Side-chain changes in a minibinder against demethylmenaquinone methyltransferase

Target, demethylmenaquinone methyltransferase from Actinomycetota: MSRAGLDKNPREVAEMFDGVAKGYDRTNSVMTMGFDRRWREWSRRVLDARPGEKVLDLAAGTAVSTVEYAATGAWCVAADFSLGMLQTGAHRQVPKVAADAMRLPFADDSFDAVTVSFGIRNFHDPEAALREMARVVRPGGRVVVCEVSTPTFRPFRFVYKRYLLWILPFISRFVSSNPEAYKYLAESMRTWPDQREFGEIVARAGWEDVAWMNLTGGLVALHRATKPTGNPATKSTEKPTDKTADKPA

Starting binder, 94 residues: DDFDFDDADAEPFGDANVNGRSILLALKDDNVYVKVRKDGKTAKKSIKIKDDDNLEDVIDELKDFVDDFDGDDDDFIDFFFDDFLELIRFFRRS

Structure prediction before any mutation:
């Protein structure tokens, strides 16, 4: 009955961590009754990644969505703060980068699109992260955010409150190395802005054409926006030229 | 006699904003209610779901109503109503 052994076989420890990481995606499906796959599908449709595009999937975890976006022929990078989550997804053949959303290790205007699903509520400063996303996305590029939101339909609000405040913290101990993380997760969900408020945050971060919709009665919301094309520098780097090649009939 | 979106007991099922067009969607007693608002203009529509066979027609009519409000047929509206259709189907199965 005693389990207090400190003499652990390294292989057994590695297998334990591997088992926890492999169960993460299945745990989310059970807790959402399978709707998480549908929410990923809606995110994918809204993102509309196309061949030749470069896409940053931020807070990608095990990169399950990143592979789905890449299936269109787009070049997709999975970024996550947790190296362990990225390593669990190592079998998925997409580039992976351990990164802080507040200071992305990418050049300005490097991506056509950025997406984040079920991660932005954990960022210290979501508005600052959205500005950093705008920095790395080219003018005219886009952002798509899929995140837990405030239910507008009473039966889902009841299930949402019981599910997230009561059950999910217990389950997350099996997929997290930090039992105290459930307090943070529950509090971050209680303080998260509603769909309209988050849209205003996206706009304040410099994005335009902000649109949003709730999914599944408001359990989840999708936000979409575009980076302005109005570069304040000389815009087109237009040079004085005496070339008439564009004028002759 | 009608669904009141401003009632404290009114809990809209769907809520979206697409380019300043606010869209609220509610389901009550097999009636689907929609309210669209932009720039101070408001339009409302309700449709009864008679059975599962006409459900896609109801959804298509609602999409047209929202699109006709200001002539904007953004794909985001299609996704919004497709999610609603899937949830209605989910709840109407035993």
């Amino acid at each position: 009955m005693s389990r207090a052994g400190l003499d652990k076989n390294p292989r057994e420890v590695a297998e334990m961590f591997d088992g926890v990481a492999k169960g993460y995606d299945r745990t989310n499906s059970v807790m959402t009754m399978g709707f998480d796959r549908r929410w990923r599908e809606w995110s994918r449709r809204v993102l509309d990644a196309r061949p030749g595009e470069k896409v940053l999937d931020l807070a990608a975890g095990t990169a399950v969505s990143t592979v789905e976006y890449a299936a269109t022929g787009a070049w997709c990078v999975a970024a996550d703060f947790s190296l362990g989550m990225l390593q669990t997804g190592a079998h998925r053949q997409v580039p992976k980068v351990a990164a802080d959303a507040m200071r992305l290790p990418f050049a300005d205007d490097s991506f056509d699109a950025v997406t984040v699903s079920f991660g932005i509520r954990n960022f210290h400063d979501p508005e600052a992260a959205l500005r950093e996303m705008a920095r790395v996305v080219r003018p005219g590029g886009r952002v798509v955010v899929c995140e837990v939101s405030t239910p507008t339909f009473r039966p889902f609000r009841f299930v949402y409150k019981r599910y997230l405040l009561w059950i999910l913290p217990f389950i997350s101990r099996f997929v997290s190395s930090n039992p105290e993380a459930y307090k943070y997760l529950a509090e971050s969900m209680r303080t998260w802005p509603d769909q309209r408020e988050f849209g205003e945050i996206v706009a304040r971060a410099g994005w335009e054409d902000v649109a949003w919709m709730n999914l599944t009665g408001g359990l989840v919301a999708l936000h979409r926006a575009t980076k302005p094309t109005g570069n304040p520098a000389t815009k087109s780097t237009e040079k004085p030229t005496d070339k008439t090649a564009d004028k002759p009939a | 006699d009608d669904f009141d979106f401003d009632d404290a007991d009114a809990e809209p099922f769907g809520d979206a904003n697409v380019n300043g067009r606010s869209i609220l969607l509610a389901l009550k007693d097999d009636n689907v209610y929609v309210k669209v608002r932009k720039d101070g203009k408001t339009a409302k529509k309700s449709i009864k779901i008679k059975d599962d066979d006409n459900l896609e027609d109801v959804i298509d009519e609602l999409k047209d109503f929202v699109d006709d409000f200001d002539g904007d047929d953004d794909d985001f509206i299609d996704f919004f109503f497709d999610d609603f259709l899937e949830l209605i189907r989910f709840f109407r199965r035993s």

The site comprised a helical face of the target (F35, R38, W42, R45, V46), a strand running from A211 to L215, and the loop from T152 to F156. The binder's first strand paired with the target strand, the loop preceding it met T152 and R154, and its second helix lay across W42, V46 and M213. All structures and binding effects described here were computed, not measured. Each trial was made from, and compared with, the best design so far.

Trial 1 combined A16F and N17Y in the binder's first strand, where A16 packed against target M213 and N17 paired with W212. The result was a predicted loss. Both new rings kept those contacts and added no partners, so the extra bulk may have been unhelpful.

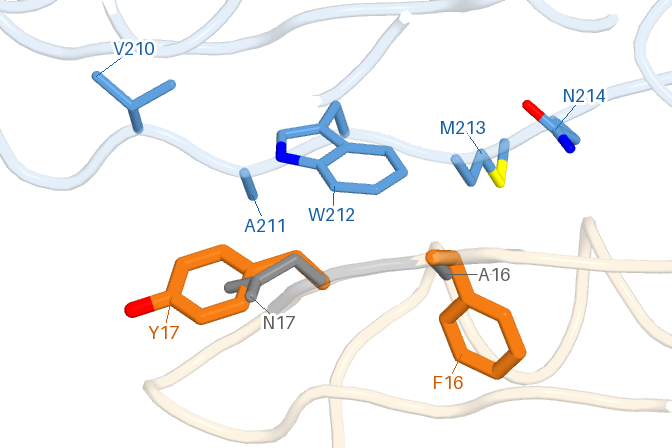
Binder changes A16F and N17Y beside target W212 and M213, with old side chains gray, new ones orange and target residues blue. Only one of the repeated predictions is pictured each time, with dashes for its possible hydrogen bonds; the text follows the consensus of the predictions, so the two can differ.

Trial 2 made F13I, at a strand residue whose backbone hydrogen-bonded to target T152. Predicted binding was essentially unchanged, and the change was not kept. I13 lost that bond but packed against target F153, perhaps an even trade.

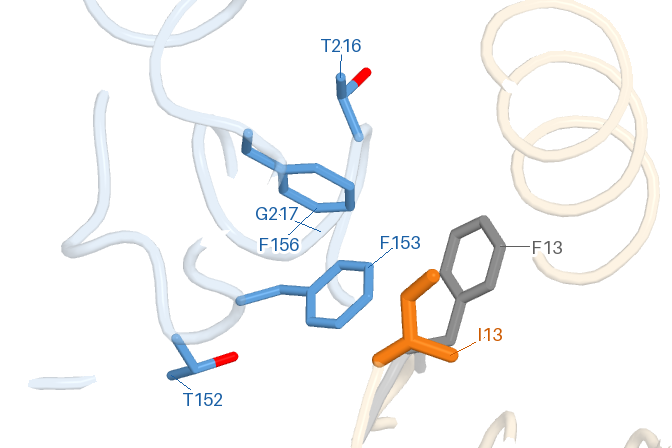
Binder change F13I near target T152, F153 and F156.

In trial 3, L87F replaced a second-helix leucine that rested on target T216. It was predicted to strengthen binding and was carried forward. F87 met target F156, while binder F13 picked up T216. The larger ring plausibly filled this hydrophobic corner more fully.

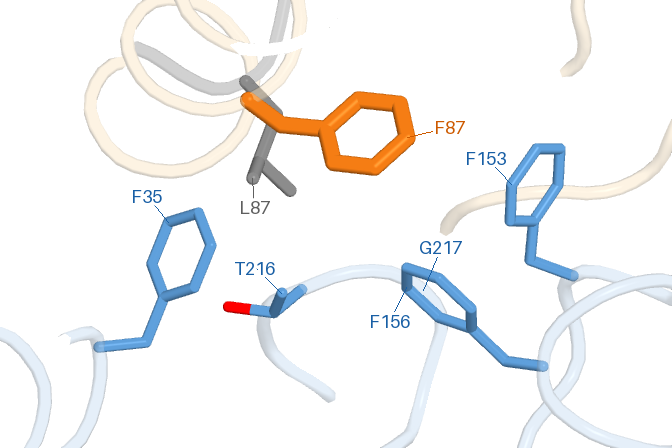
Binder change L87F among target F35, F156 and T216.

Trial 4 brought together A10G, D83E and F87M. Binder A10 had a backbone hydrogen bond to target R154, D83 touched W42, L215 and the T216 backbone, and F87 lay on F156. A predicted gain followed, and all three were kept. G10 had no steady contact, M87 moved onto T216, and the longer E83 added M213. Binder V18 and N19 also engaged target A211 and V210. The extended strand pairing may have helped, but no single change could be credited.

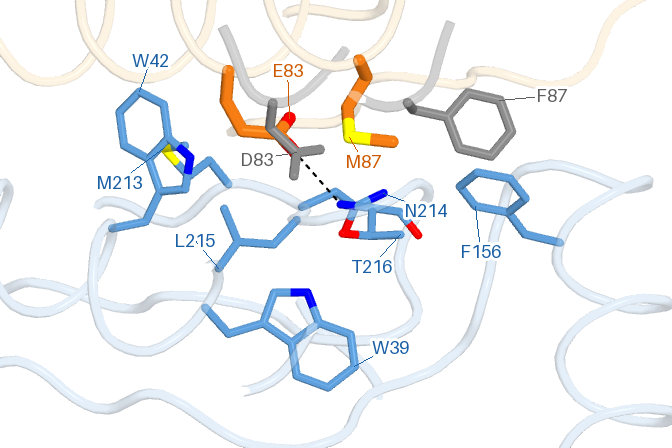
Binder changes D83E and F87M with target W42, F156, M213, L215 and T216.

Trial 5 tested A8T, D75E and F76H. The backbone of binder A8 bonded to target R154, D75 had no steady partner, and F76 sat among V46, A211, W212, M213 and R224. The predicted loss was large, and the binder could no longer be placed reliably. A smaller, more polar ring in that mostly hydrophobic pocket was the likeliest cause, though it was not tested alone.

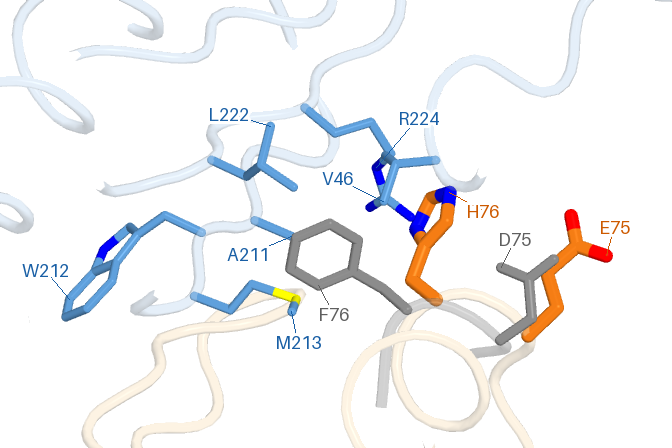
Binder changes F76H and D75E, laid onto the earlier pose, with target V46, W212, M213 and R224.

Trial 6 paired P12I with F84K. In the binder's loop, P12 bonded through its backbone to target T152, while helix residue F84 made no lasting contact. The pair was predicted to strengthen binding and was retained. In a shifted pose, I12 packed on T152, binder residues 10 to 12 formed backbone bonds with R154 and T152, and K84 hydrogen-bonded to N214. Replacing proline frees a backbone NH, which may have helped the loop pair, although K84 could also have contributed.

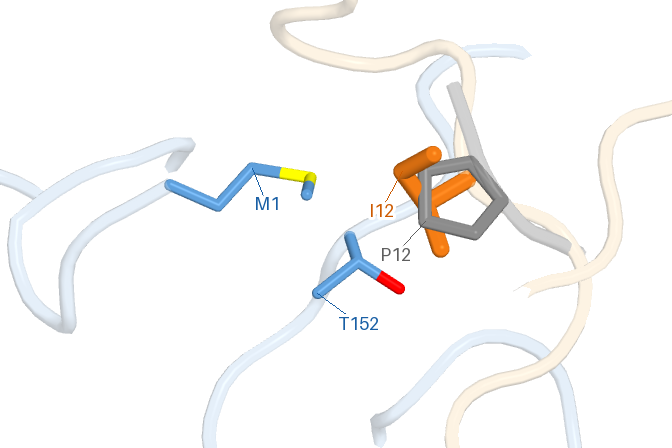
Binder change P12I beside target T152.

Trial 7 introduced A16P and F90Q. Binder A16 lay against target M213, and helix residue F90 against M33, F35, F156 and F158. This produced a large predicted loss. The pose moved, the loop's backbone bonds disappeared, P16 only grazed W212 and M213, and Q90 only brushed R38. Either change could explain it, since proline disrupts strands and glutamine poorly replaces a ring among hydrophobic residues.

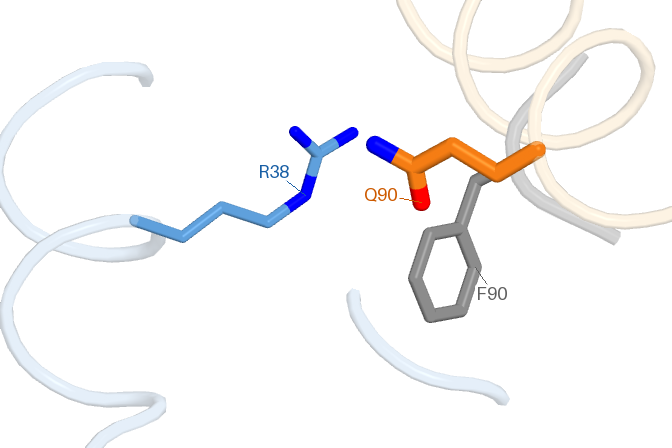
Binder change F90Q near target R38, with the old binder laid onto the new pose.

In trial 8, G10N and V18I altered binder residues that paired with the target R154 backbone and packed on A211, respectively. There was no clear predicted gain or loss, and neither was kept. I18 still touched A211. N10 lost its contact, but binder E11 engaged F153 and R154, possibly compensating.

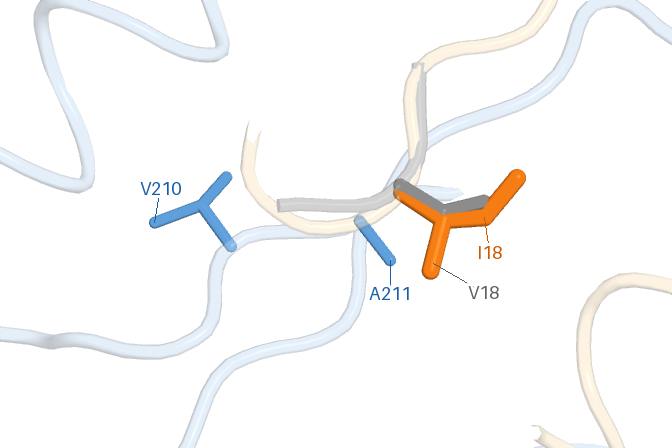
Binder change V18I beside target V210 and A211.

Trial 9 combined D15E, F79Y and K84Y. Binder D15 touched target W212 and paired with N214, F79 packed on W42, R45 and V46, and K84 bonded to N214. Predicted binding stayed about level, so the set was dropped. E15 and Y84 each still bonded to the N214 backbone, and Y79 kept the same partners, suggesting that the main interactions survived.

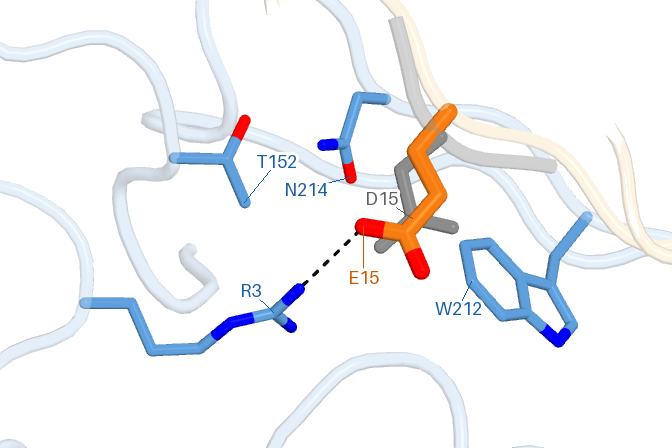
Binder change D15E with target W212 and N214.

Trial 10 made D9N, F80Y and D82N. Binder D9 formed a salt bridge with target R154, while F80 rested on M213 and D82 on W42. Together they were predicted to weaken binding greatly. Y80 and N82 kept their partners, but N9 lost the bridge and the loop lost backbone pairing with T152. Removing negative charge near target arginines, or adding a hydroxyl beside M213, may have been responsible.

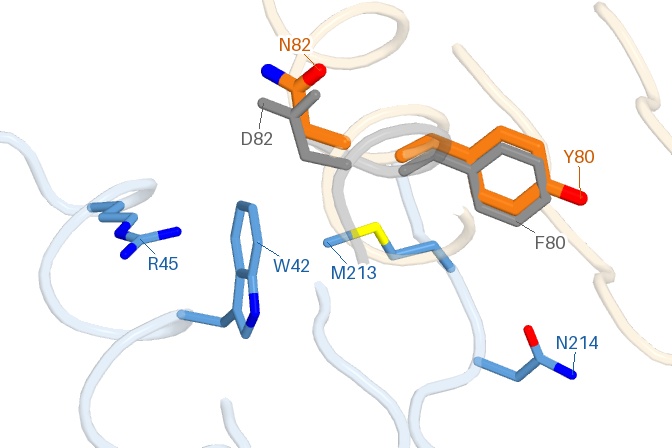
Binder changes F80Y and D82N near target W42, R45 and M213.

Trial 11 joined V18M with F91V. Binder V18 touched target A211, and F91, late in the second helix, packed against F153, P155 and F156. A large predicted loss resulted, with no dependable pose. Valine was probably too short to cover that aromatic patch and also suits helices poorly, but an effect of M18 could not be excluded.

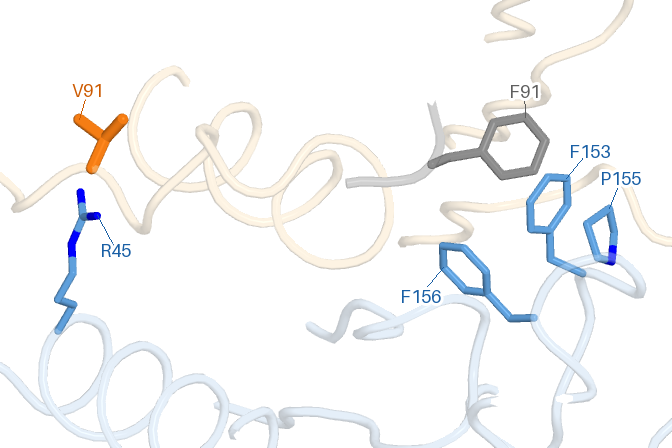
Binder change F91V, laid onto the earlier pose, with target F153, P155 and F156.

Trial 12 tested F13M, A16K and E83I. Binder F13 by then lay on target F153 and F156, A16 on M213, and E83 on W42 and L215, with a bond to the T216 backbone. Binding was predicted to weaken sharply. The binder adopted another pose, in which M13 and K16 had no steady partners and I83 retained only W42. Charge beside M213 or the missing carboxylate may have unsettled the original arrangement.

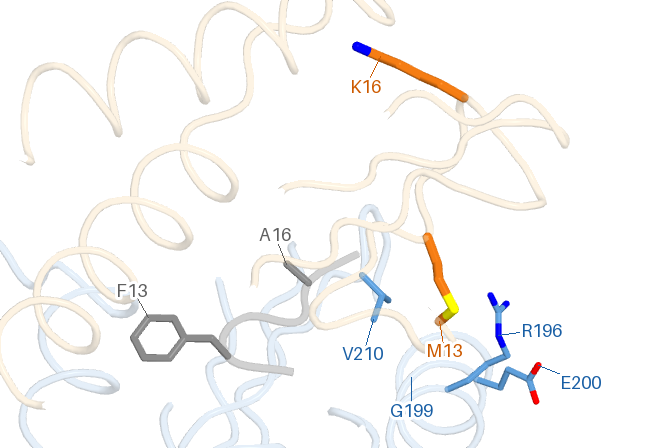
Binder changes F13M and A16K, with the old binder laid onto the new pose, and target R196, E200 and V210.

Trial 13 comprised I12Q, N17Q and F79R. Binder I12 packed and paired with target T152, N17 paired with W212, and F79 covered W42, R45 and V46. These changes gave a predicted loss. Q17 preserved its contacts, but Q12 kept only a hydrogen bond to T152. R79 bonded to the R45 backbone and left W42. Lost packing and a positive charge beside R45 were plausible causes.

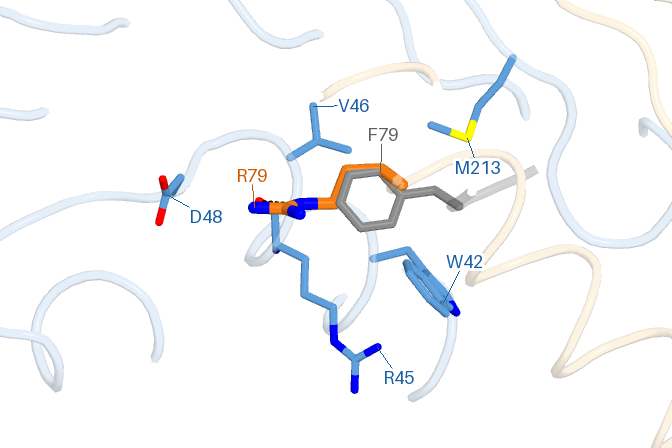
Binder change F79R with target W42, R45 and V46.

Trial 14 made F76D and E83V, replacing the binder ring nestled among target V46, A211, W212, M213 and R224, and the glutamate bonded to T216. The predicted loss was large, and no credible pose emerged. As in trial 5, a polar residue at position 76 probably suited the pocket badly, though valine also removed the hydrogen-bonding side chain at 83.

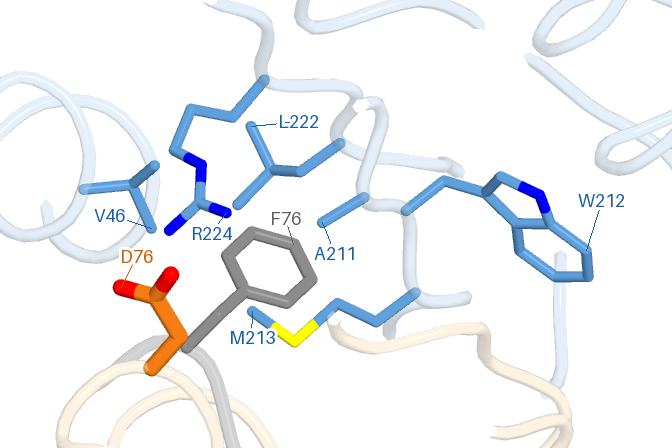
Binder change F76D, laid onto the earlier pose, with target V46, W212, M213 and R224.

Trial 15 made F80L, at a binder helix residue packed against target M213. Predicted binding held about steady, and the change was not adopted. L80 kept that contact, suggesting that hydrophobicity mattered here more than an aromatic ring.

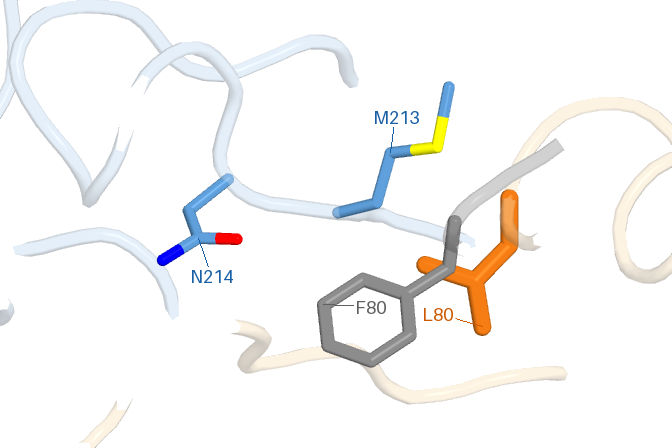
Binder change F80L beside target M213 and N214.

The best design overall came from trial 6 and differed from the start by A10G, P12I, D83E, F84K and L87M. It showed a large predicted gain over the starting binder, with a confidently modelled interface.

Final binder: DDFDFDDADGEIFGDANVNGRSILLALKDDNVYVKVRKDGKTAKKSIKIKDDDNLEDVIDELKDFVDDFDGDDDDFIDFFFDEKLEMIRFFRRS

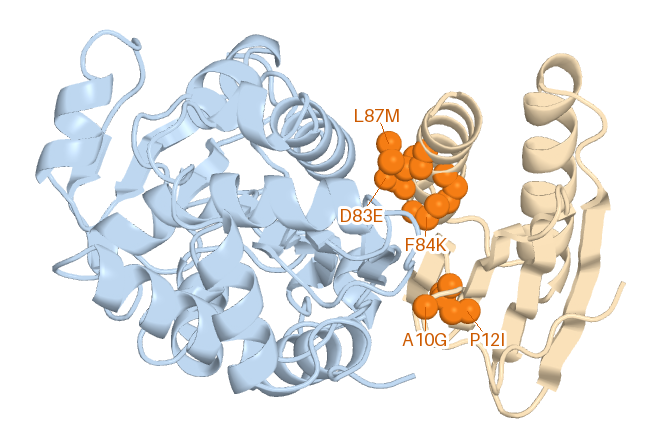
The whole final complex, with the target pale blue, the binder pale orange and side chains that differ from the start as orange spheres.

The predictions favored a binder that paired its backbone with target V210 to N214 and with the T152 to R154 loop, while its helix covered the neighboring hydrophobic surface. On that helix they favored phenylalanine at binder positions 76, 90 and 91, an aromatic ring at 79 against target W42, and phenylalanine or leucine at 80 against M213. The best design also had methionine at 87, glutamate at 83 and a hydrogen-bond donor at 84. In the binder's loop and strand, the predictions favored aspartate at 9 facing target R154, isoleucine over proline at 12, a hydrophobic residue at 13 and a small one at 16.

Predicted losses accompanied polar residues at binder positions 76 and 90, valine at 91, arginine at 79, valine or isoleucine at 83, bulk, charge or proline at 16, and tyrosine at 80 combined with neutralizing D9 and D82. These are best avoided, although each was tested only alongside other changes, so its individual effect remained an inference.